Target, a DUF721 domain-containing protein from Candidatus Kuenenbacteria: MFFTPINSILNKKFRDSPLAERITASLVCEEFDKIMFAVFGEKIVHKAQAMYLNNSVLTIASLSPIISQEIKLHELELIDKVNRKFQGEIVKRLRLLI

Starting binder, a 120-residue nanobody: QVQLQESGGGLVQAGGSLRLSCAASGSTFGINAMGWYRQAPGKEREQVAGIIGRRLTNYADSVKGRFTISRDNDTVYLQMNSLKPEDTAVYYCAAALKVGEDLSVPYDYWGQGTQVTVSS

Modelled complex:
């Protein structure tokens, strides 16, 4: 007979909650920024940032039209890399604020 | 609702430094931009510095190279170096939940201000 800890039950309800969705969205943004750094190097760090994820659309703020073009050219690669980290299609499209 | 509380103001000699802090409290989830404004007597309030997200910064020309904005979660800072008498003003913290598609920031929340006085 298996014992199911109360923490396991509470964690499941947390994972399905609106709070868990916001935490997951924040983690996606953090990981996307790391992926952008890995692909583009230090030039991206102060020029662009993932802001929020809503309805599988990840919104990126960019201070540079050149950086925005680089992000667009690599959109499918960047989406693939972040989705692999979360083992699912968590991001379907990027939206750039410029 | 978001409440903003500034601290770190005071009197300093020209050439000196001050560090302002602004802590956000309340329903702070989703603050996507914060900034510092100042208003000197008889002048209009002007933006000194802004930060979109955690790292995307901008500055007024009059403070570039002397002031640095930074953010740690729900707290924003303004490091002010090489202060001049012209920097004397009330400094206000501001926060926004939204950033426009053109990167405009409609600041919705404001602090009460902290006085900075730079003597000759």
């Amino acid at each position: 007979m298996f014992f199911t800890p109360i923490n396991s039950i509470l964690n499941k309800k947390f994972r399905d909650s609106p709070l868990a969705e916001r935490i997951t969205a924040s983690l996606v943004c953090e990981e996307f920024d790391k992926i952008m750094f890995a692909v583009f190097g230090e030039k991206i760090v102060h020029k662009a940032q993932a802001m929020y994820l809503n309805n599988s659309v990840l919104t990126i703020a960019s201070l540079s039209p050149i950086i925005s073009q680089e992000i667009k050219l690599h959109e499918l690669e960047l989406i693939d890399k972040v989705n692999r980290k979360f083992q699912g299609e968590i991001v379907k499209r990027l939206r750039l604020l410029i | 609702q978001v409440q903003l509380q500034e601290s770190g103001g005071g009197l300093v000699q020209a050439g000196g430094s001050l560090r302002l802090s602004c802590a956000a409290s309340g329903s702070t989830f989703g603050i996507n931009a914060m900034g510092w404004y100042r208003q000197a007597p008889g002048k209009e309030r002007e933006q000194v510095a802004g930060i979109i997200g955690r790292r995307l910064t901008n500055y007024a020309d009059s403070v570039k190279g002397r002031f640095t904005i930074s953010r740690d979660n729900d707290t924003v800072y303004l490091q002010m170096n090489s202060l001049k008498p012209e920097d004397t003003a009330v400094y206000y913290c501001a926060a926004a939940l939204k950033v426009g598609e053109d990167l405009s920031v409609p600041y919705d929340y404001w602090g009460q201000g902290t006085q900075v006085t730079v003597s000759s």

The site spans target residues in helices (R22, D33, V45), strands (A48, Q49, M51, Y52, A61, S62, R95, L97) and loops (H46, K47, L63, I98). The binder's CDR1 lies against the target's R22 and M51, CDR2 runs along residues 45 to 51, and CDR3 meets the C-terminal end. Numbering is sequential along each chain, with no antibody scheme applied. All structures and binding outcomes here are computed, not measured. Each candidate is built on and compared with the baseline, the best design up to that point, and substitutions always refer to the binder.

The first candidate is F29Q/R55W. Predicted verdict: a severely impaired binder. In CDR1, F29 rests against the target's R22. In CDR2, R55 forms a salt bridge with the target's D33, hydrogen-bonds to the V45 backbone and, through its own backbone, to Q49. The candidate has no reliable pose. Tryptophan cannot replace the charge pair and glutamine lacks the aromatic face, so either substitution could be responsible.

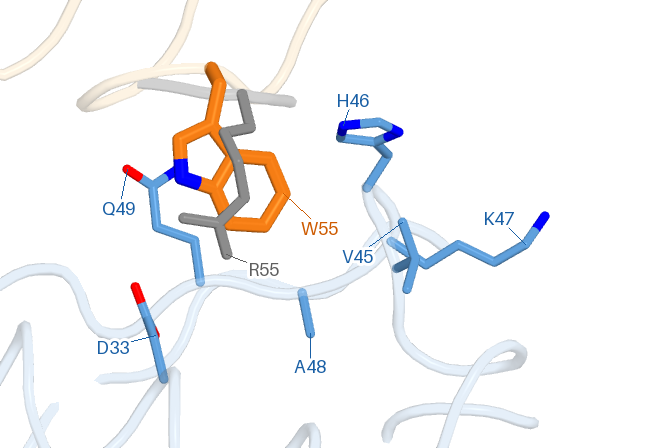
R55W near target D33 and V45 to Q49, with the old side chain gray, the new one orange and target residues blue. In every panel, a dashed line is a polar contact in that particular model; the text counts only contacts that most of the models share.

Once L103I is introduced in CDR3, the predicted interaction weakens. L103 lies against the target's L97 and I98, whereas the isoleucine version cannot be placed with confidence. The two side chains are equally large and similarly hydrophobic, which suggests that branching next to the backbone suits this spot poorly.

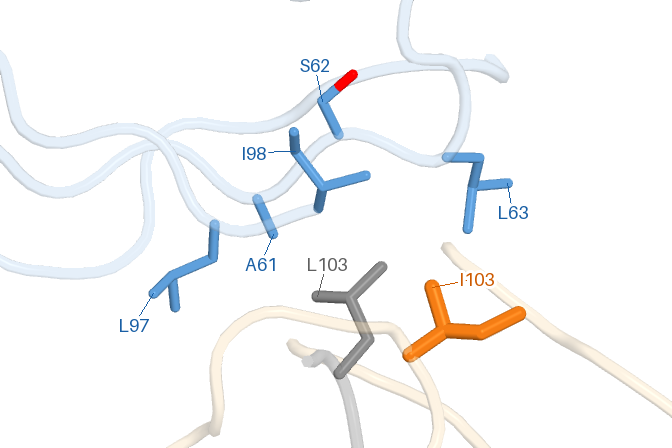
L103I with target A61, S62, L63, L97 and I98.

R54S/G100K may render the binder more potent than the baseline. In CDR2, R54 leans on the target's Q49 and hydrogen-bonds to it through the backbone. Serine keeps that bond and adds one from its side chain. CDR3 position 100 only grazes the target's L97 as either glycine or lysine, while the binder's L103 gains contact with target A61. The new hydrogen bond is a plausible cause, though the pair shares the credit. Both substitutions enter the baseline.

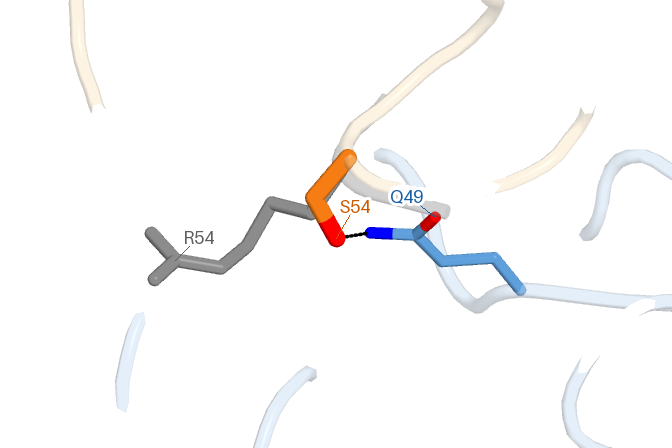
R54S beside target Q49.

For K98E in CDR3, the predicted verdict is an improved binder. Neither lysine nor glutamate holds a lasting contact with the target, but the binder's N32 now also touches target Y52. The charge reversal might suit a site bearing several basic residues, or it might shift the loop; the contacts do not settle this. K98E is carried forward.

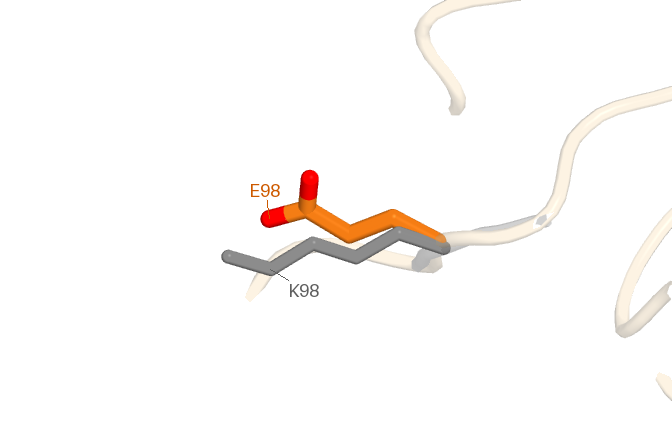
K98E, with no target residue close enough to be drawn.

With N32I in CDR1, the modelled interaction weakens sharply. N32 sits against the target's M51 and Y52, and the isoleucine candidate finds no dependable pose. Although those neighbours look inviting for a hydrophobic residue, the position may need the shape or polarity of asparagine.

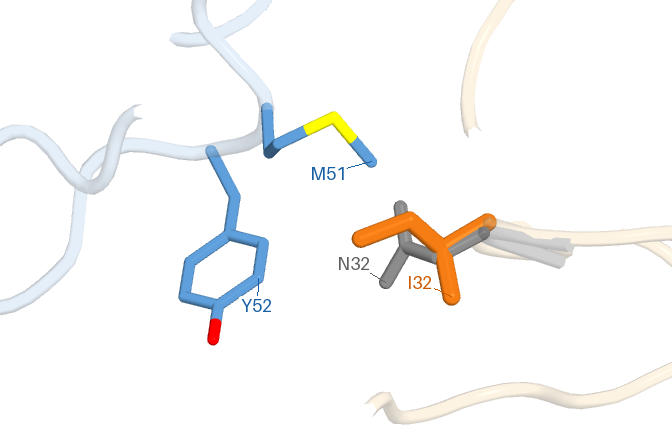
N32I, laid onto the earlier design's pose, with target M51 and Y52.

L56Y is expected to make the binder far less potent. L56, in CDR2, nestles among the target's H46, K47, A48, Q49, A61 and L63. With tyrosine, the position of the binder becomes uncertain, probably because a long, rigid ring does not fit the space that leucine fills.

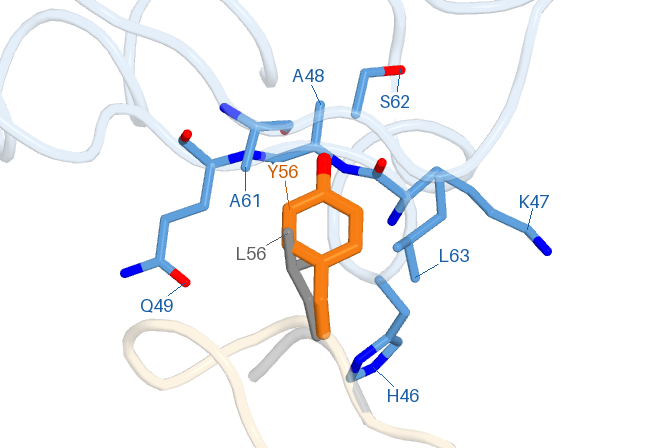
L56Y, laid onto the earlier design's pose, with target H46 to Q49 and A61 to L63.

Next is D102E in CDR3. Predicted verdict: a greatly impaired binder. Aspartate and glutamate alike only brush the target's I98. The neighbouring binder residue, L103, gains a backbone hydrogen bond to I98 but loses the contact with target L63 that it has in the baseline. The extra methylene may reposition the loop, although these small changes do not fully explain so large a drop.

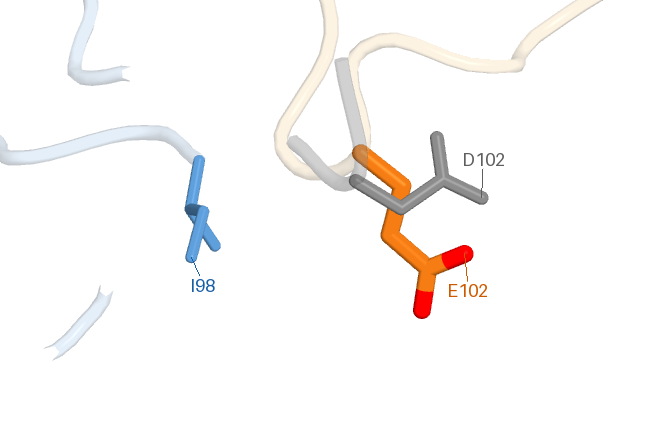
D102E beside target I98.

Once G53W is placed in CDR2, the computed interaction is much weaker. G53 makes only glancing contact with the target's Q49 and M51, and the tryptophan candidate has no convincing pose. Light contact need not mean spare room: glycine may be what lets this loop lie close to the target strand.

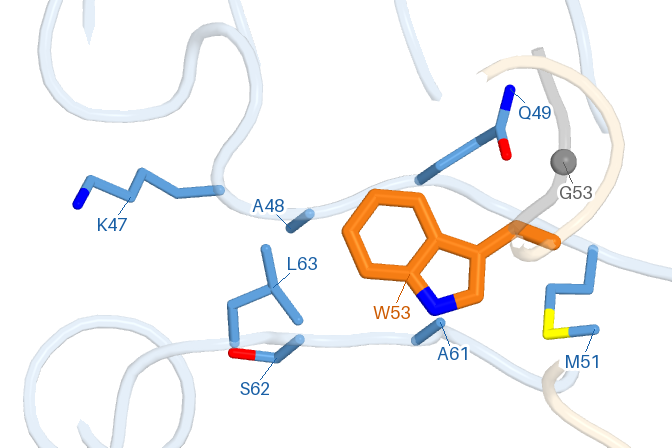
G53W with target K47 to Q49, M51 and A61 to L63.

S54R/R55T may leave the binder far less potent. This CDR2 pair removes the serine hydroxyl that bonds to the target's Q49. It also removes the arginine that pairs with target D33 and, in this baseline, bonds to the backbones of V45 and A48. No trustworthy pose results. Since the starting design docks with R54, the loss of R55 is the likelier cause, but it is not tested alone.

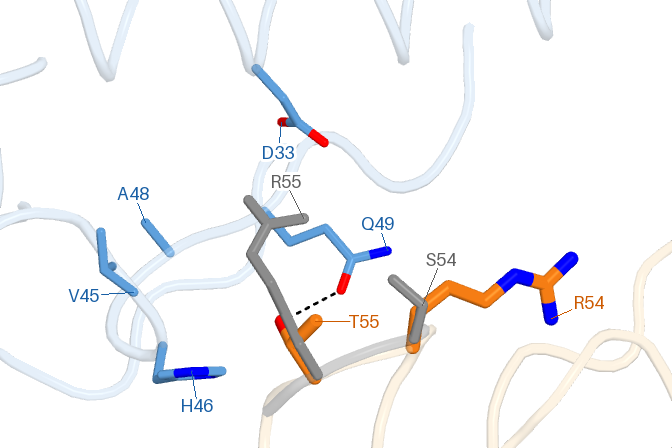
S54R/R55T with target D33, V45, H46, A48 and Q49.

For F29Y in CDR1, the modelled verdict is an improved binder. Tyrosine lies against the target's R22 just as phenylalanine does. Its more electron-rich, more polar ring may be a better partner for arginine, but no new contact appears to account for the gain. F29Y joins the baseline.

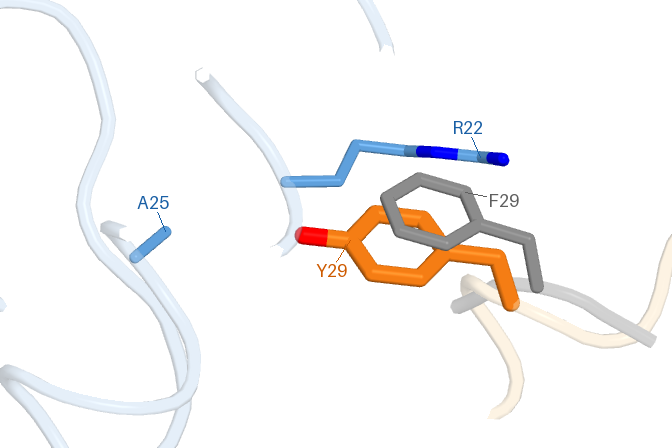
F29Y with target R22 and A25.

When I52S/L56I is introduced in CDR2, the predicted interaction falls off steeply. I52 covers the target's M51, and L56 fills the space between the target's H46 to Q49 stretch, A61 and L63. The candidate does not dock reliably. Serine gives up hydrophobic surface and isoleucine changes the branching, and their effects cannot be separated.

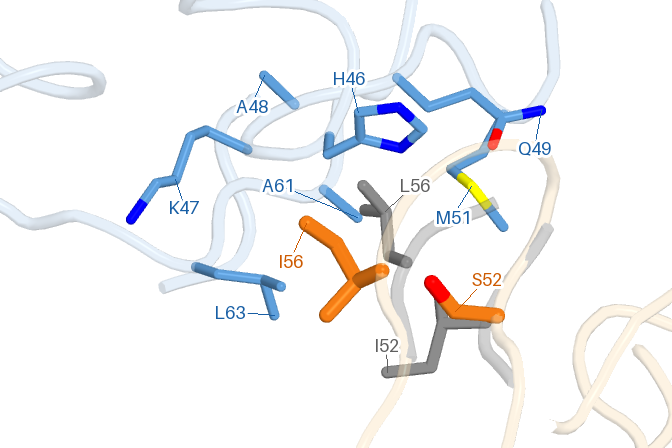
I52S/L56I, laid onto the earlier design's pose, with target H46 to Q49, M51, A61 and L63.

E101M/D102W in CDR3 is predicted to render the binder much less potent. E101 forms a salt bridge with the target's R95 and a backbone-to-backbone hydrogen bond with I98, which D102 scarcely reaches. The candidate's placement is unresolved. Methionine cannot make the salt bridge, and tryptophan adds bulk where even glutamate fares badly, so both may contribute.

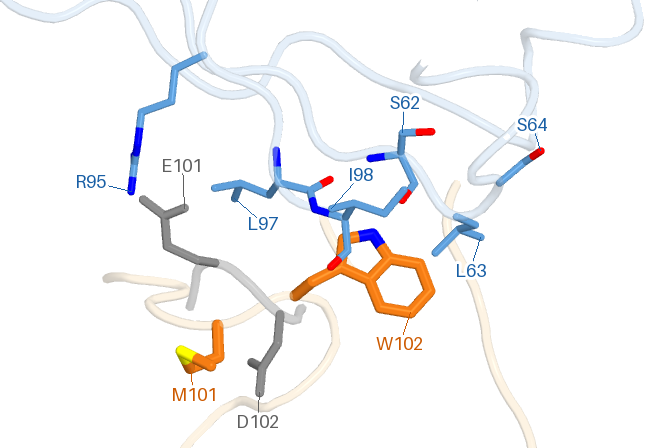
E101M/D102W, laid onto the earlier design's pose, with target S62, L63, S64, R95, L97 and I98.

The next candidate is S54A in CDR2. Computed verdict: a strongly impaired binder. Alanine keeps the backbone hydrogen bond to the target's Q49 but loses the side-chain one, and the binder's L103 loses contact with target A61. These are the interactions gained with R54S/G100K. Because K100 is still present, the result points to the serine hydroxyl as a real contributor in the model.

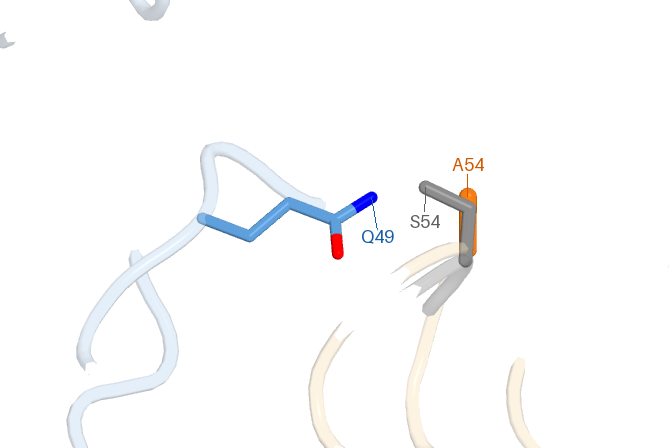
S54A beside target Q49.

Once S54P/L56E is introduced in CDR2, the predicted interaction weakens greatly. S54 bonds to the target's Q49 through backbone and side chain, and L56 rests partly on the target's nonpolar A48, A61 and L63. No credible pose remains. Proline removes the hydroxyl and constrains the backbone, while glutamate brings charge to a hydrophobic contact, and either could be enough.

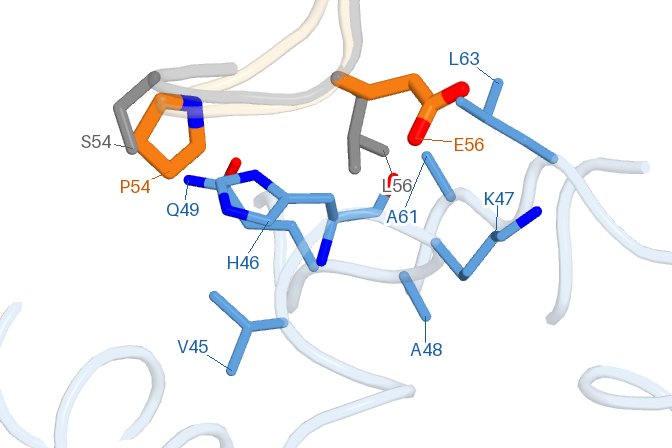
S54P/L56E, laid onto the earlier design's pose, with target V45 to Q49, A61 and L63.

L56M may make the binder far less potent than the baseline. Methionine is hydrophobic and close to leucine in size, yet the candidate has no well-defined pose to match leucine's fit against the target's H46 to Q49, A61 and L63. Taken with the other substitutions at this CDR2 position, this suggests that leucine's particular shape matters.

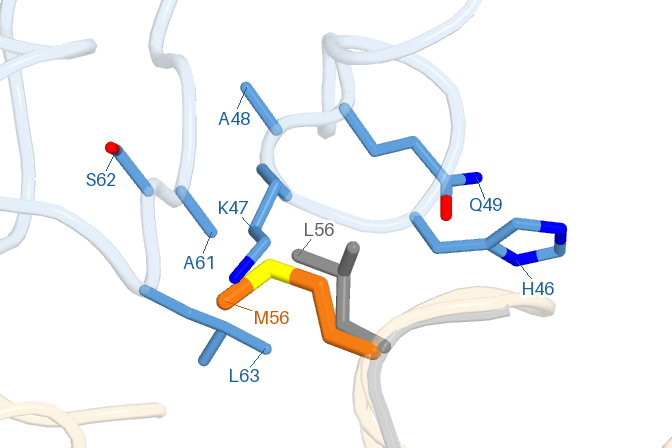
L56M, laid onto the earlier design's pose, with target H46 to Q49 and A61 to L63.

For V99F in CDR3, the predicted verdict is a heavily impaired binder. Phenylalanine still lies on the target's L97, as valine does. However, the binder's E101 loses both its salt bridge to target R95 and its backbone bond to I98, and L103 comes away from target L63. The larger ring appears to keep its own contact at the cost of displacing the rest of the loop.

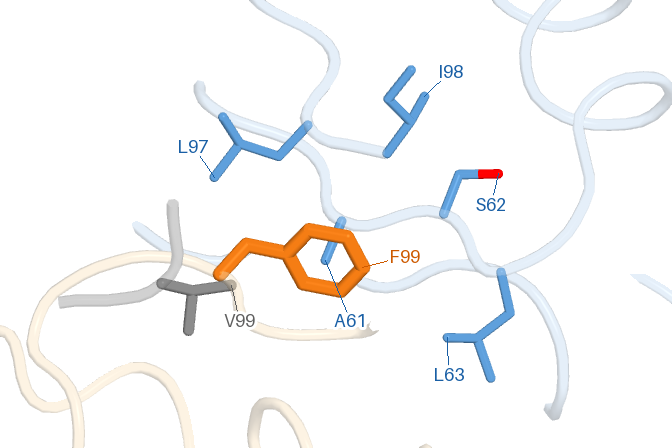
V99F with target A61, S62, L63, L97 and I98.

The best design overall carries F29Y/R54S/K98E/G100K. It is predicted to bind far better than the starting nanobody, with moderate confidence in the modelled interface.

Final binder: QVQLQESGGGLVQAGGSLRLSCAASGSTYGINAMGWYRQAPGKEREQVAGIIGSRLTNYADSVKGRFTISRDNDTVYLQMNSLKPEDTAVYYCAAALEVKEDLSVPYDYWGQGTQVTVSS

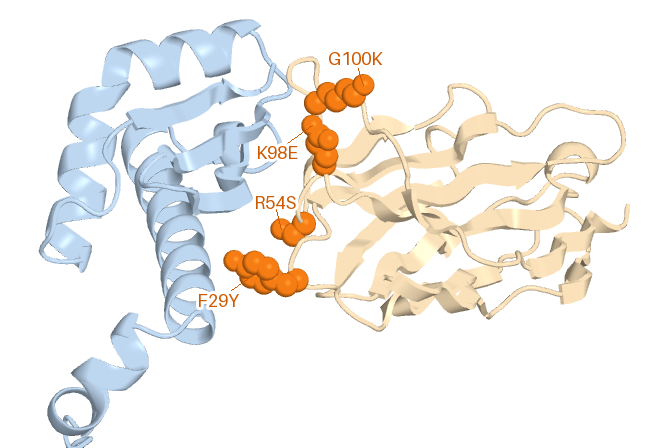
The whole final complex, with the target pale blue, the binder pale orange and the side chains that differ from the start as orange spheres.

Against this target, the predictions favor a closely fitted CDR2. That means leucine at 56 against the target's H46 to Q49, A61 and L63, serine at 54 to hydrogen-bond with Q49, and glycine at 53. Arginine at 55 pairs with target D33 and isoleucine at 52 covers M51, although both are only ever replaced alongside another residue. In CDR1, the predictions favor tyrosine at 29 against target R22 and asparagine at 32 against M51 and Y52.

In CDR3, they favor a small hydrophobic residue at 99 on target L97, an acid at 101 facing R95, aspartate at 102, and leucine at 103 against target A61, L63, L97 and I98. Glutamate is preferred to lysine at 98 despite making no lasting contact, while the separate value of K100 is unknown. The changes to avoid are large aromatics at 53, 56 and 99, loss of the hydroxyl at 54, and probably loss of either salt bridge. Chemical similarity is a poor guide here, since L56M, D102E and L103I all reduce predicted binding.